# A nanobody against an Oxalobacteraceae NIPSNAP domain-containing protein

The starting design is a nanobody (VHH) that lies across helices and an adjoining strand of a NIPSNAP domain-containing protein from Oxalobacteraceae. All structures and binding outcomes here are predictions, with no experiment behind them.

Target sequence: MSMNLVVLIKIKYGRVEEAVSILKEIAQFLEPHGWKLLASYTPFIGDLGHLYDIWEVPDANAVPNALTALAGNKKWEEVFARWSDVCESEHISVCAKVI

Starting nanobody: QVQLQESGGGLVQPGGSLRLSCAASGSISNFYRMGWYRQTPGNQRELVATISRSGNTLYADSLKGRFTISRENAENTVYLQMNSLKPEDTAIYYCKYFELGEFFTFETYWGQGTQVTVSS

The two are predicted to dock like this:
């Protein structure tokens, strides 16, 4: 039974467009592990400098499973290094769909 | 939850060298990157170099060849070797630790910072 991840990301000032570009690369690496990026939102008004990402994933263990599988992959680590440079914080909730 | 111990800063002449160290202790994640950022007055912290637990490195383009980041195997300590220092390298150098925490939250921890001064 698939589940959803709701991800709230605070991005360093002035780097939202860079973060979106990196997110597209991340999605390509995660797709073989059953991750599907359904949407990514950035506020037009409100808490600027944030991303709200909605993913479909195989189960509640999706995050550690993908990170374990990609550990040591040089290209993944380069992408994640760039992600860690633009990301101030990232909150991940594993969610049940209620509607 | 994670404590960072920094050392190695100070005053050096142009062309000199310094080695910074940063040791992480506490509840250390299996998924982290550590490294160094630097800050001059009026500017945001800028990347110097980071290294993953598996040894993957990232450097700011302008610092390639002069600065080398490394880690001890089995230890959560990273080192920044800074060679051929220039007055432009004068800054506060901050250790950064970025990890996946226990509640599936990626978190950043910063050291207190160490002053590096390259005086002409």
């Amino acid at each position: 039974m698939s589940m959803n991840l709701v991800v709230l990301i605070k991005i360093k000032y002035g780097r939202v467009e860079e973060a979106v570009s990196i997110l597209k690369e991340i999605a390509q690496f995660l797709e073989p592990h059953g991750w599907k990026l359904l949407a990514s939102y950035t506020p037009f008004i409100g808490d600027l400098g944030h991303l709200y990402d909605i993913w479909e994933v195989p189960d509640a263990n999706a995050v550690p499973n993908a990170l374990t599988a990609l550990a040591g992959n040089k290209k993944w680590e380069e992408v994640f290094a760039r992600w860690s440079d633009v990301c101030e914080s990232e909150h991940i909730s594993v969610c049940a769909k209620v509607i | 939850q994670v404590q960072l111990q920094e050392s190695g800063g100070g005053l050096v002449q142009p062309g000199g060298s310094l080695r910074l160290s940063c040791a992480a202790s506490g509840s250390i994640s299996n998924f982290y990157r550590m490294g160094w950022y630097r800050q001059t007055p009026g500017n945001q912290r800028e990347l110097v170099a980071t290294i993953s637990r598996s040894g993957n490195t990232l450097y700011a383009d302008s610092l390639k060849g002069r600065f080398t980041i490394s880690r001890e195997n089995a230890e959560n300590t990273v080192y920044l070797q800074m060679n051929s220092l220039k007055p432009e390298d004068t800054a506060i150098y901050y250790c950064k630790y970025f990890e996946l925490g226990e509640f599936f939250t990626f978190e950043t921890y910063w050291g207190q910072g160490t002053q590096v001064t390259v005086s002409s």

Numbering is sequential along each chain, not by an antibody scheme. On the helical side, CDR1 Phe31 rests on target Leu67 and Thr68, CDR2 gathers around target Glu77, and framework Tyr37 hydrogen-bonds to target Asp85. CDR3 sets Phe98 against target Phe80, Ser84 and Cys87, then follows the target strand from Glu88 to Ile92.

Each step mutates the parent, meaning the best nanobody so far, and is compared with it. Mutations carry forward only when a variant becomes the parent.

## The helix around target Glu77 and Ala81

Step 1 combines p.Ser52Leu and p.Phe98Leu. Ser52 hydrogen-bonds to target Glu77, and Phe98 sits against target Phe80, Ser84 and Cys87. The variant ranks far worse and cannot be placed reliably on the target. Losing either the hydrogen bond or the aromatic packing could be responsible.

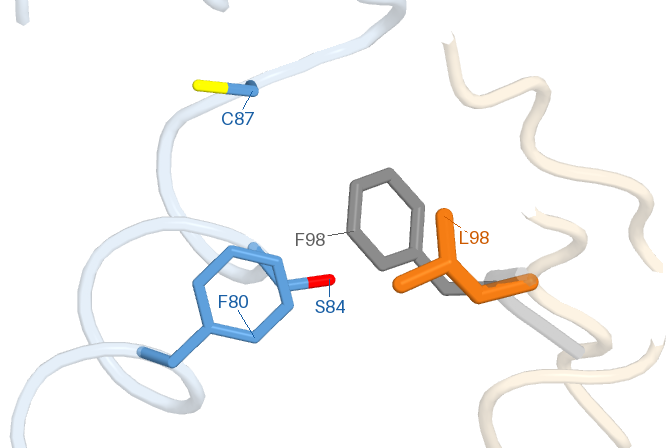
Binder p.Phe98Leu, with the old side chain gray, the new one orange, and target Phe80, Ser84 and Cys87 blue. In every panel, a dashed line is a polar contact in that particular model; the description keeps to bonds found in a majority of the models.

Step 2 makes p.Arg33Lys, p.Leu58Phe and p.Thr108Pro. Arg33 and Leu58 touch target Ala81, while Thr108 hydrogen-bonds to the backbone of target Glu88. Predicted binding is much weaker, and the pose is uncertain. Proline has neither a hydroxyl nor a backbone NH to offer the strand, a plausible cause that is not isolated here.

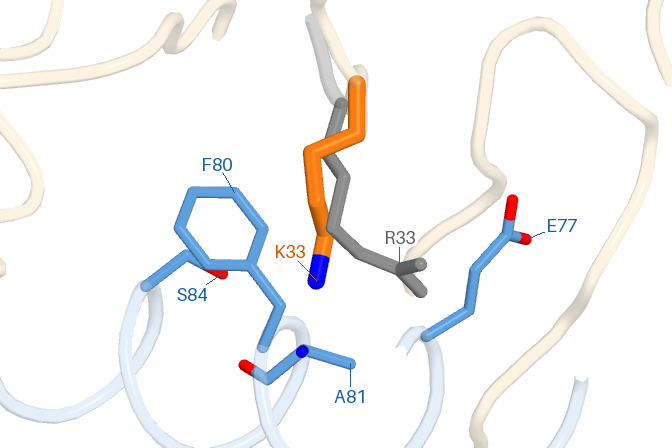
Binder p.Arg33Lys, overlaid on the parent's pose, with target Glu77, Phe80 and Ala81.

Step 3 tests p.Asn56Phe, where the asparagine leans on target Glu77. It ranks lower. No dependable pose emerges, so contacts cannot explain why.

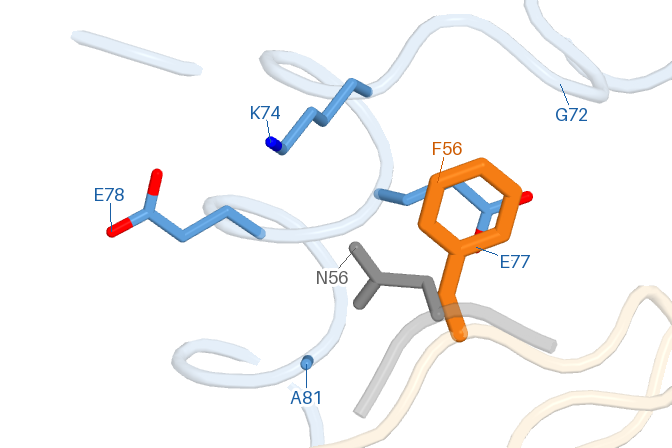
Binder p.Asn56Phe near target Lys74, Glu77 and Glu78.

## The target strand and the neighbouring helix

Step 4 pairs p.Phe103Asn with p.Thr105Asn. Phe103 only grazes target Ile92, and Thr105 lies against target His91. Predicted affinity rises, and this variant becomes the parent. Asn103 stays peripheral, whereas Asn105 keeps the packing and adds hydrogen bonds to target His91 and the Ile92 backbone. Its amide may reach farther than the threonine hydroxyl, though either mutation could contribute.

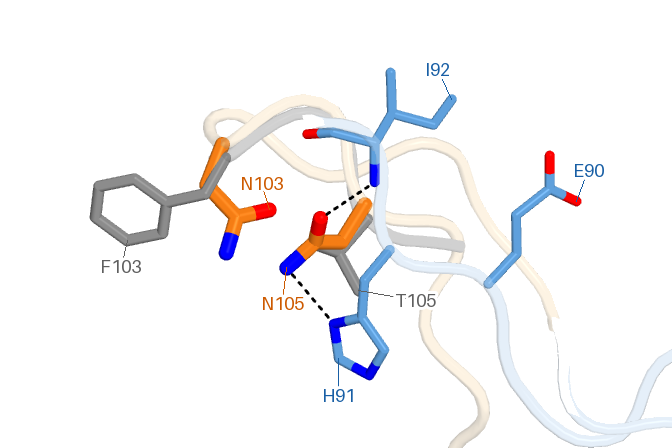
Binder p.Thr105Asn and p.Phe103Asn beside target Glu90, His91 and Ile92.

Step 5 introduces p.Leu58Trp at a contact with target Ala81. The design ranks far lower, with no trustworthy placement. The broad indole may fit poorly against this part of the helix.

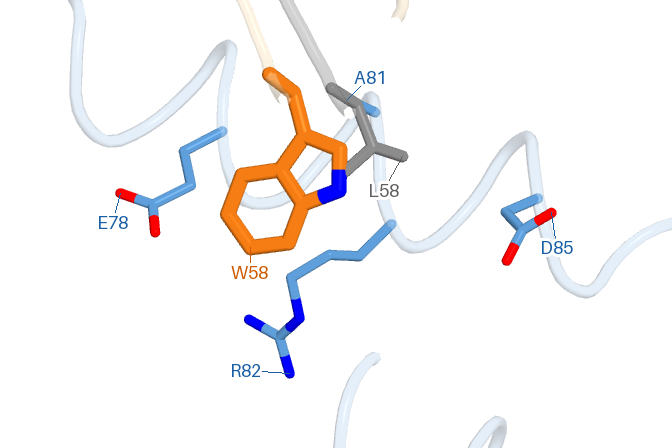
Binder p.Leu58Trp with target Glu78, Ala81, Arg82 and Asp85.

Step 6 joins p.Asn56Phe to p.Phe106Ser. Asn56 touches target Glu77; Phe106 contacts target Leu67, Phe80, Glu90 and Ile92 and pairs backbone to backbone with Glu90. Predicted binding is essentially unchanged, so the parent stays. Phe56 meets target Lys74 and Glu77, while Ser106 keeps the pairing and adds hydrogen bonds to target Glu90. The mutations may have offsetting effects.

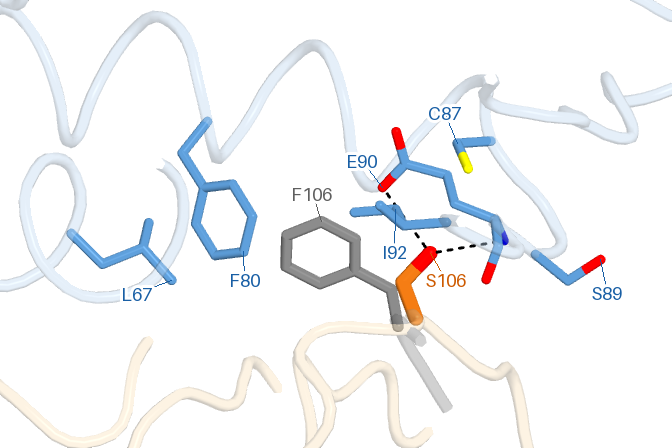
Binder p.Phe106Ser among target Leu67, Phe80, Glu90 and Ile92.

Step 7 makes p.Phe106Ser alone, removing the same ring from between the target's helices and strand. It ranks better and becomes the parent. Ser106 hydrogen-bonds to the side chain and backbone of target Glu90, binder Thr108 gains backbone pairing with target Glu88, and binder Leu100 reaches target Phe80. A small polar residue probably lets CDR3 settle closer to the strand. The comparison also suggests that Phe56 cancels this benefit in step 6.

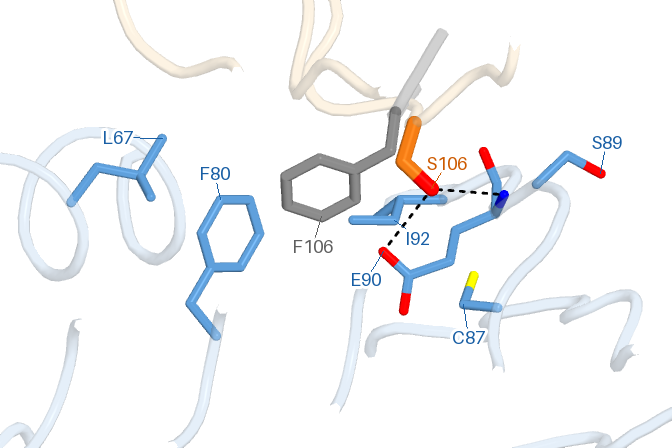
Binder p.Phe106Ser with target Phe80, Cys87, Ser89 and Glu90.

## The surface around target Phe80

Step 8 applies p.Phe98Thr to the ring resting on target Phe80, Ser84 and Cys87. Predicted affinity falls sharply, and the pose is unresolved. Threonine is probably too short and polar to fill this junction between helix and strand.

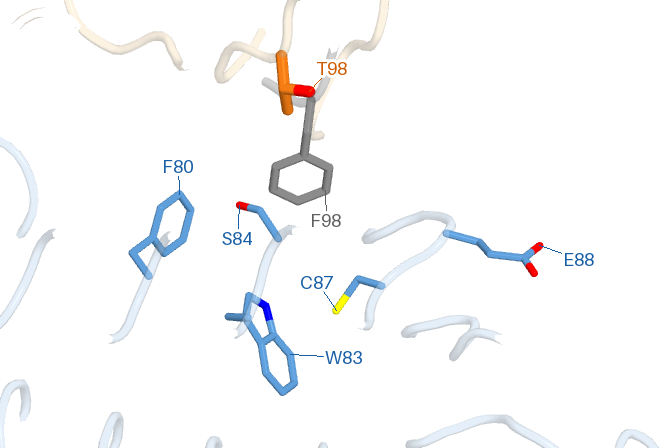
Binder p.Phe98Thr facing target Phe80, Ser84 and Cys87.

Step 9 changes that same contact through p.Phe98Val and adds p.Phe104Thr, whose original ring covers target Val63 and Pro64. The pair ranks far worse, without a reliable pose. Given step 8, losing Phe98 may be explanation enough.

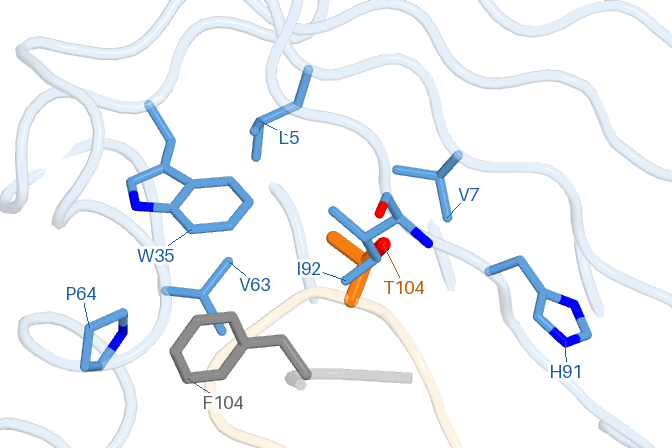
Binder p.Phe104Thr, overlaid on the parent's pose, near target Val63, Pro64 and Ile92.

In step 10, p.Ser106Tyr replaces the serine bonded to target Glu90. This is expected to reduce affinity greatly. Tyr106 touches target Phe80 and keeps the backbone pairing, but the serine's additional hydrogen bonds disappear. Binder Asn105 also trades its bond to the target Ile92 backbone for one to His91. As with phenylalanine here, a bulky ring seems to hinder the fit along the strand.

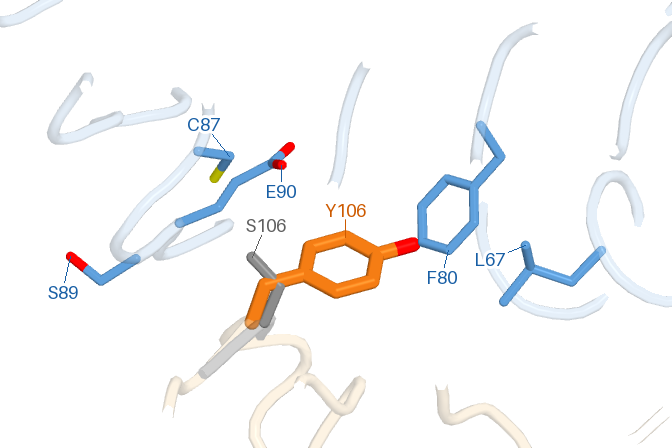
Binder p.Ser106Tyr beside target Leu67, Phe80 and Glu90.

Step 11 brings p.Arg33Tyr and p.Ser54Tyr. Arg33 lies on target Phe80 and Ala81, and Ser54 hydrogen-bonds to target Glu77. Predicted binding is weaker. Tyr33 retains the packing and bonds to the target Glu77 backbone, while Tyr54 touches target Ala71, Gly72 and Glu77. The added packing may not repay the lost bonds from binder Ser54 to target Glu77 and from binder Ser106 to the target Glu90 backbone.

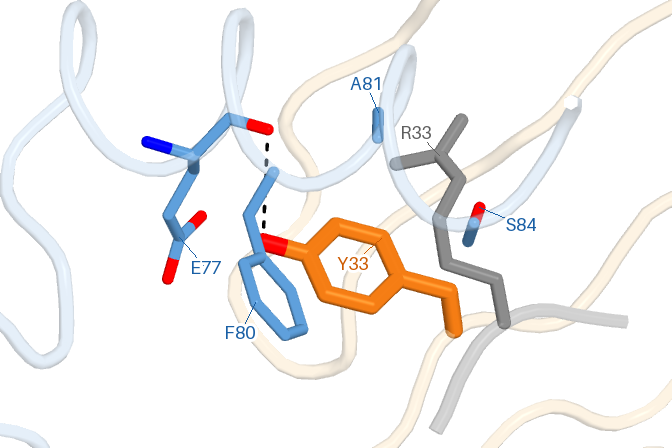
Binder p.Arg33Tyr with target Glu77, Phe80 and Ala81.

Step 12 combines p.Asn56Asp, p.Leu100Glu and p.Ser106Asp, at contacts with target Glu77, Phe80 and Glu90, respectively. The variant ranks far lower and has no credible placement. Acids beside target glutamates probably suffer repulsion, and a charge suits the phenyl ring poorly, but the effects cannot be separated.

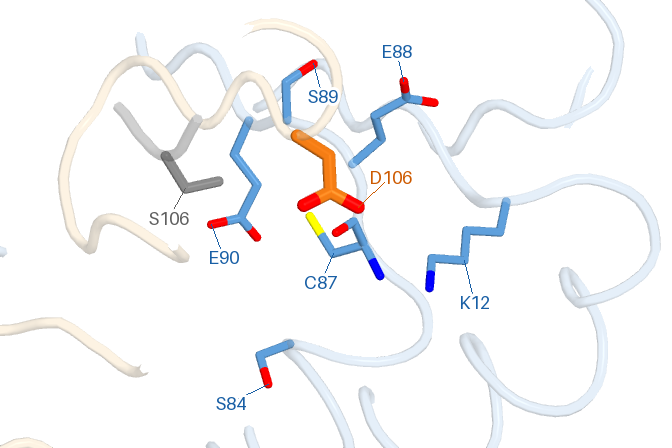
Binder p.Ser106Asp, overlaid on the parent's pose, near target Glu88, Ser89 and Glu90.

## The helical flanks near target Leu67 and Arg82

Step 13 makes p.Leu58Tyr and p.Phe104Gly. Leu58 touches target Ala81, and Phe104 covers target Val63 and Pro64. The result ranks higher, and both mutations carry forward. Tyr58 spans target Ala81 and Arg82, framework Leu47 meets target Asp85, and Gly104 makes little contact. Tyrosine's reach or glycine's flexibility could explain the gain; the ring at 104 appears dispensable here.

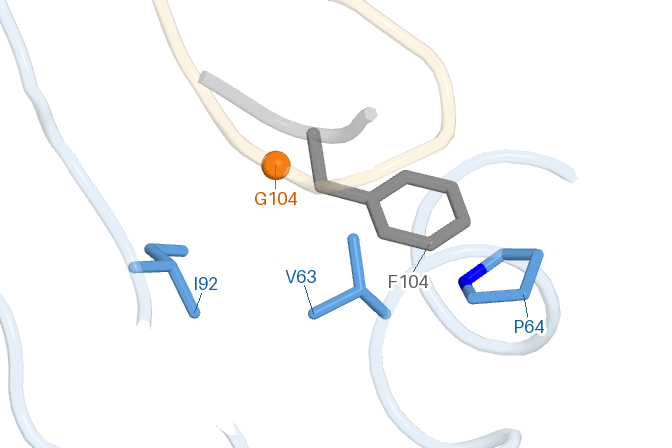
Binder p.Phe104Gly with target Val63, Pro64 and Ile92.

Step 14 combines p.Phe31Ile, p.Asn56Phe and p.Leu100Val. Phe31 contacts target Leu67, Asn56 contacts target Glu77, and Leu100 contacts target Leu67 and Phe80. Together they are expected to enhance affinity, giving a new parent. Ile31 and Val100 each touch target Leu67 and Phe80, and Phe56 extends across target Glu77 and Glu78. The branched side chains may fit the hydrophobic patch more snugly. Phe56, unfavorable earlier, may help in this setting or simply be outweighed.

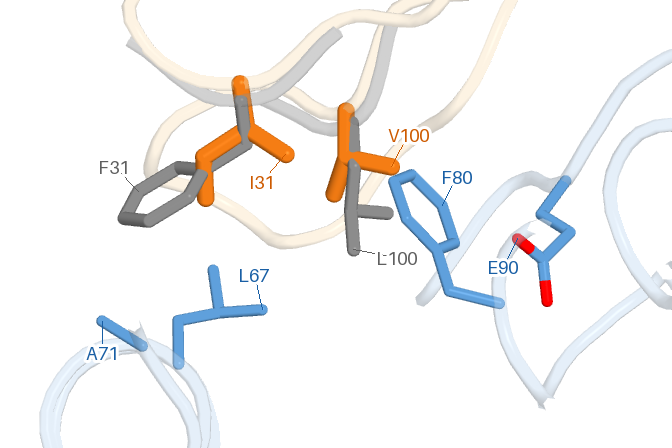
Binder p.Leu100Val and p.Phe31Ile around target Leu67 and Phe80.

Step 15 tries p.Tyr58Lys and p.Gly101Arg. Tyr58 rests on target Ala81 and Arg82, while Gly101 just brushes target Leu67. The ranking is about level, and the parent is retained. Lys58 keeps only target Ala81, Arg101 stays marginal, and binder Arg33 loses a salt bridge to target Glu77. The contacts do not explain why these losses are tolerated.

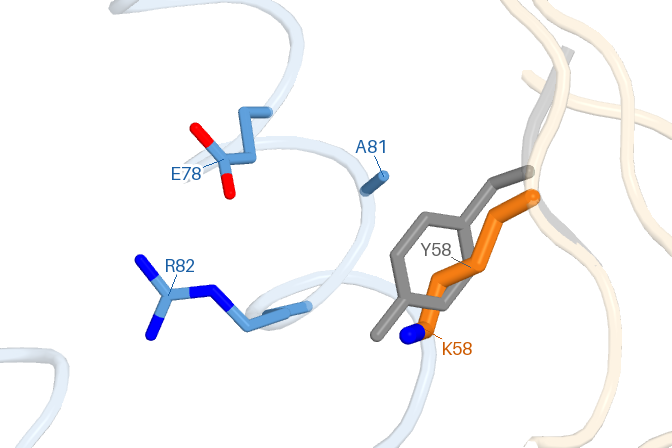
Binder p.Tyr58Lys near target Glu78, Ala81 and Arg82.

Step 16 introduces p.Phe56Val and p.Tyr58Ile, replacing rings that together cover target Glu77, Glu78, Ala81 and Arg82. Predicted affinity falls. Val56 reaches only target Glu77 and Ile58 only target Ala81; binder Arg33 loses its salt bridge, and binder Val100 leaves target Leu67. Reduced coverage of the helices is a likely cause.

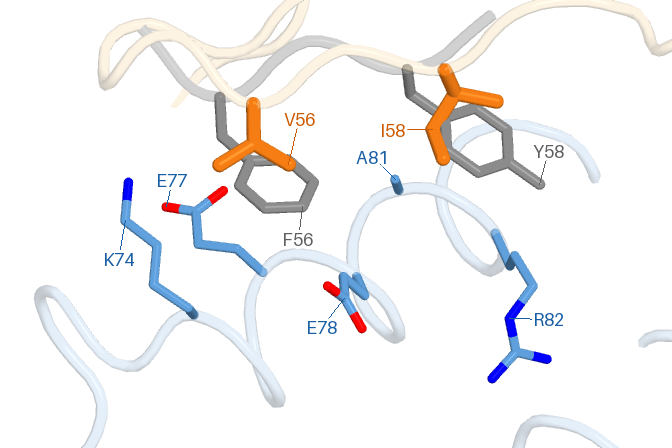
Binder p.Phe56Val and p.Tyr58Ile along target Glu77, Glu78, Ala81 and Arg82.

Step 17 pairs p.Tyr58Asn with p.Phe98Leu. Tyr58 lies on target Ala81 and Arg82, and Phe98 on target Phe80, Ser84 and Cys87. Predicted binding is far weaker, with no settled pose. This matches the other Phe98 replacements, although Asn58 may contribute.

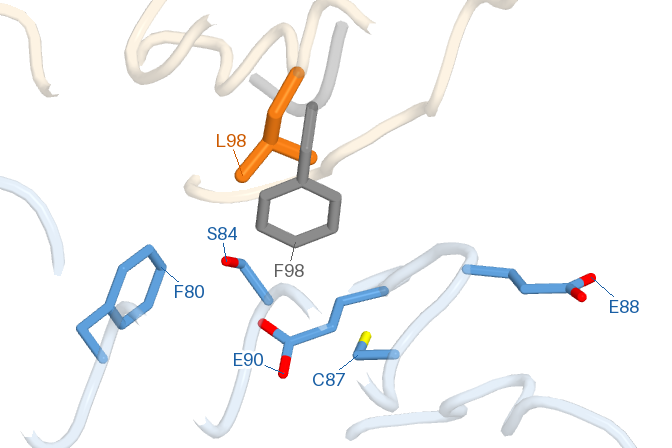
Binder p.Phe98Leu with target Phe80, Ser84 and Cys87.

## The whole interface

The best design comes from step 14 and ranks far better than the start, with a confidently predicted interface. It carries p.Phe31Ile, p.Asn56Phe, p.Leu58Tyr, p.Leu100Val, p.Phe103Asn, p.Phe104Gly, p.Thr105Asn and p.Phe106Ser.

Final nanobody: QVQLQESGGGLVQPGGSLRLSCAASGSISNIYRMGWYRQTPGNQRELVATISRSGFTYYADSLKGRFTISRENAENTVYLQMNSLKPEDTAIYYCKYFEVGENGNSETYWGQGTQVTVSS

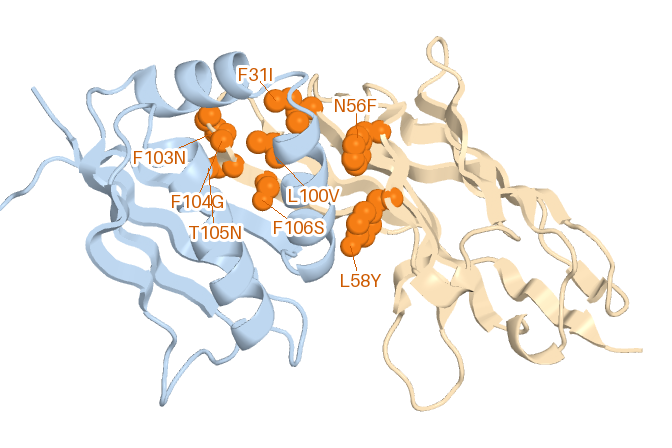
The final complex, with the target pale blue, the binder pale orange, and side chains that differ from the start as orange spheres.

The predictions favor a binder that hydrogen-bonds along the target strand and packs hydrophobic side chains beside it. Along target Glu88 to Ile92, that means the compact polar residues Asn105, Ser106 and Thr108, with Ser106 the only gain isolated by a single mutation. Around target Leu67 and Phe80, it means aromatic Phe98 accompanied by aliphatic Ile31 and Val100.

On the helical side, the favored design keeps Arg33 and Ser54 as partners for target Glu77, and Tyr37 for target Asp85. Rings at binder 56 and 58 widen the contact, but Phe56 depends on context and Tyr58 does not appear essential. The predictions argue against smaller residues at binder 98, rings at 106, tryptophan at 58 and, less certainly, acids facing the target's glutamates or Phe80.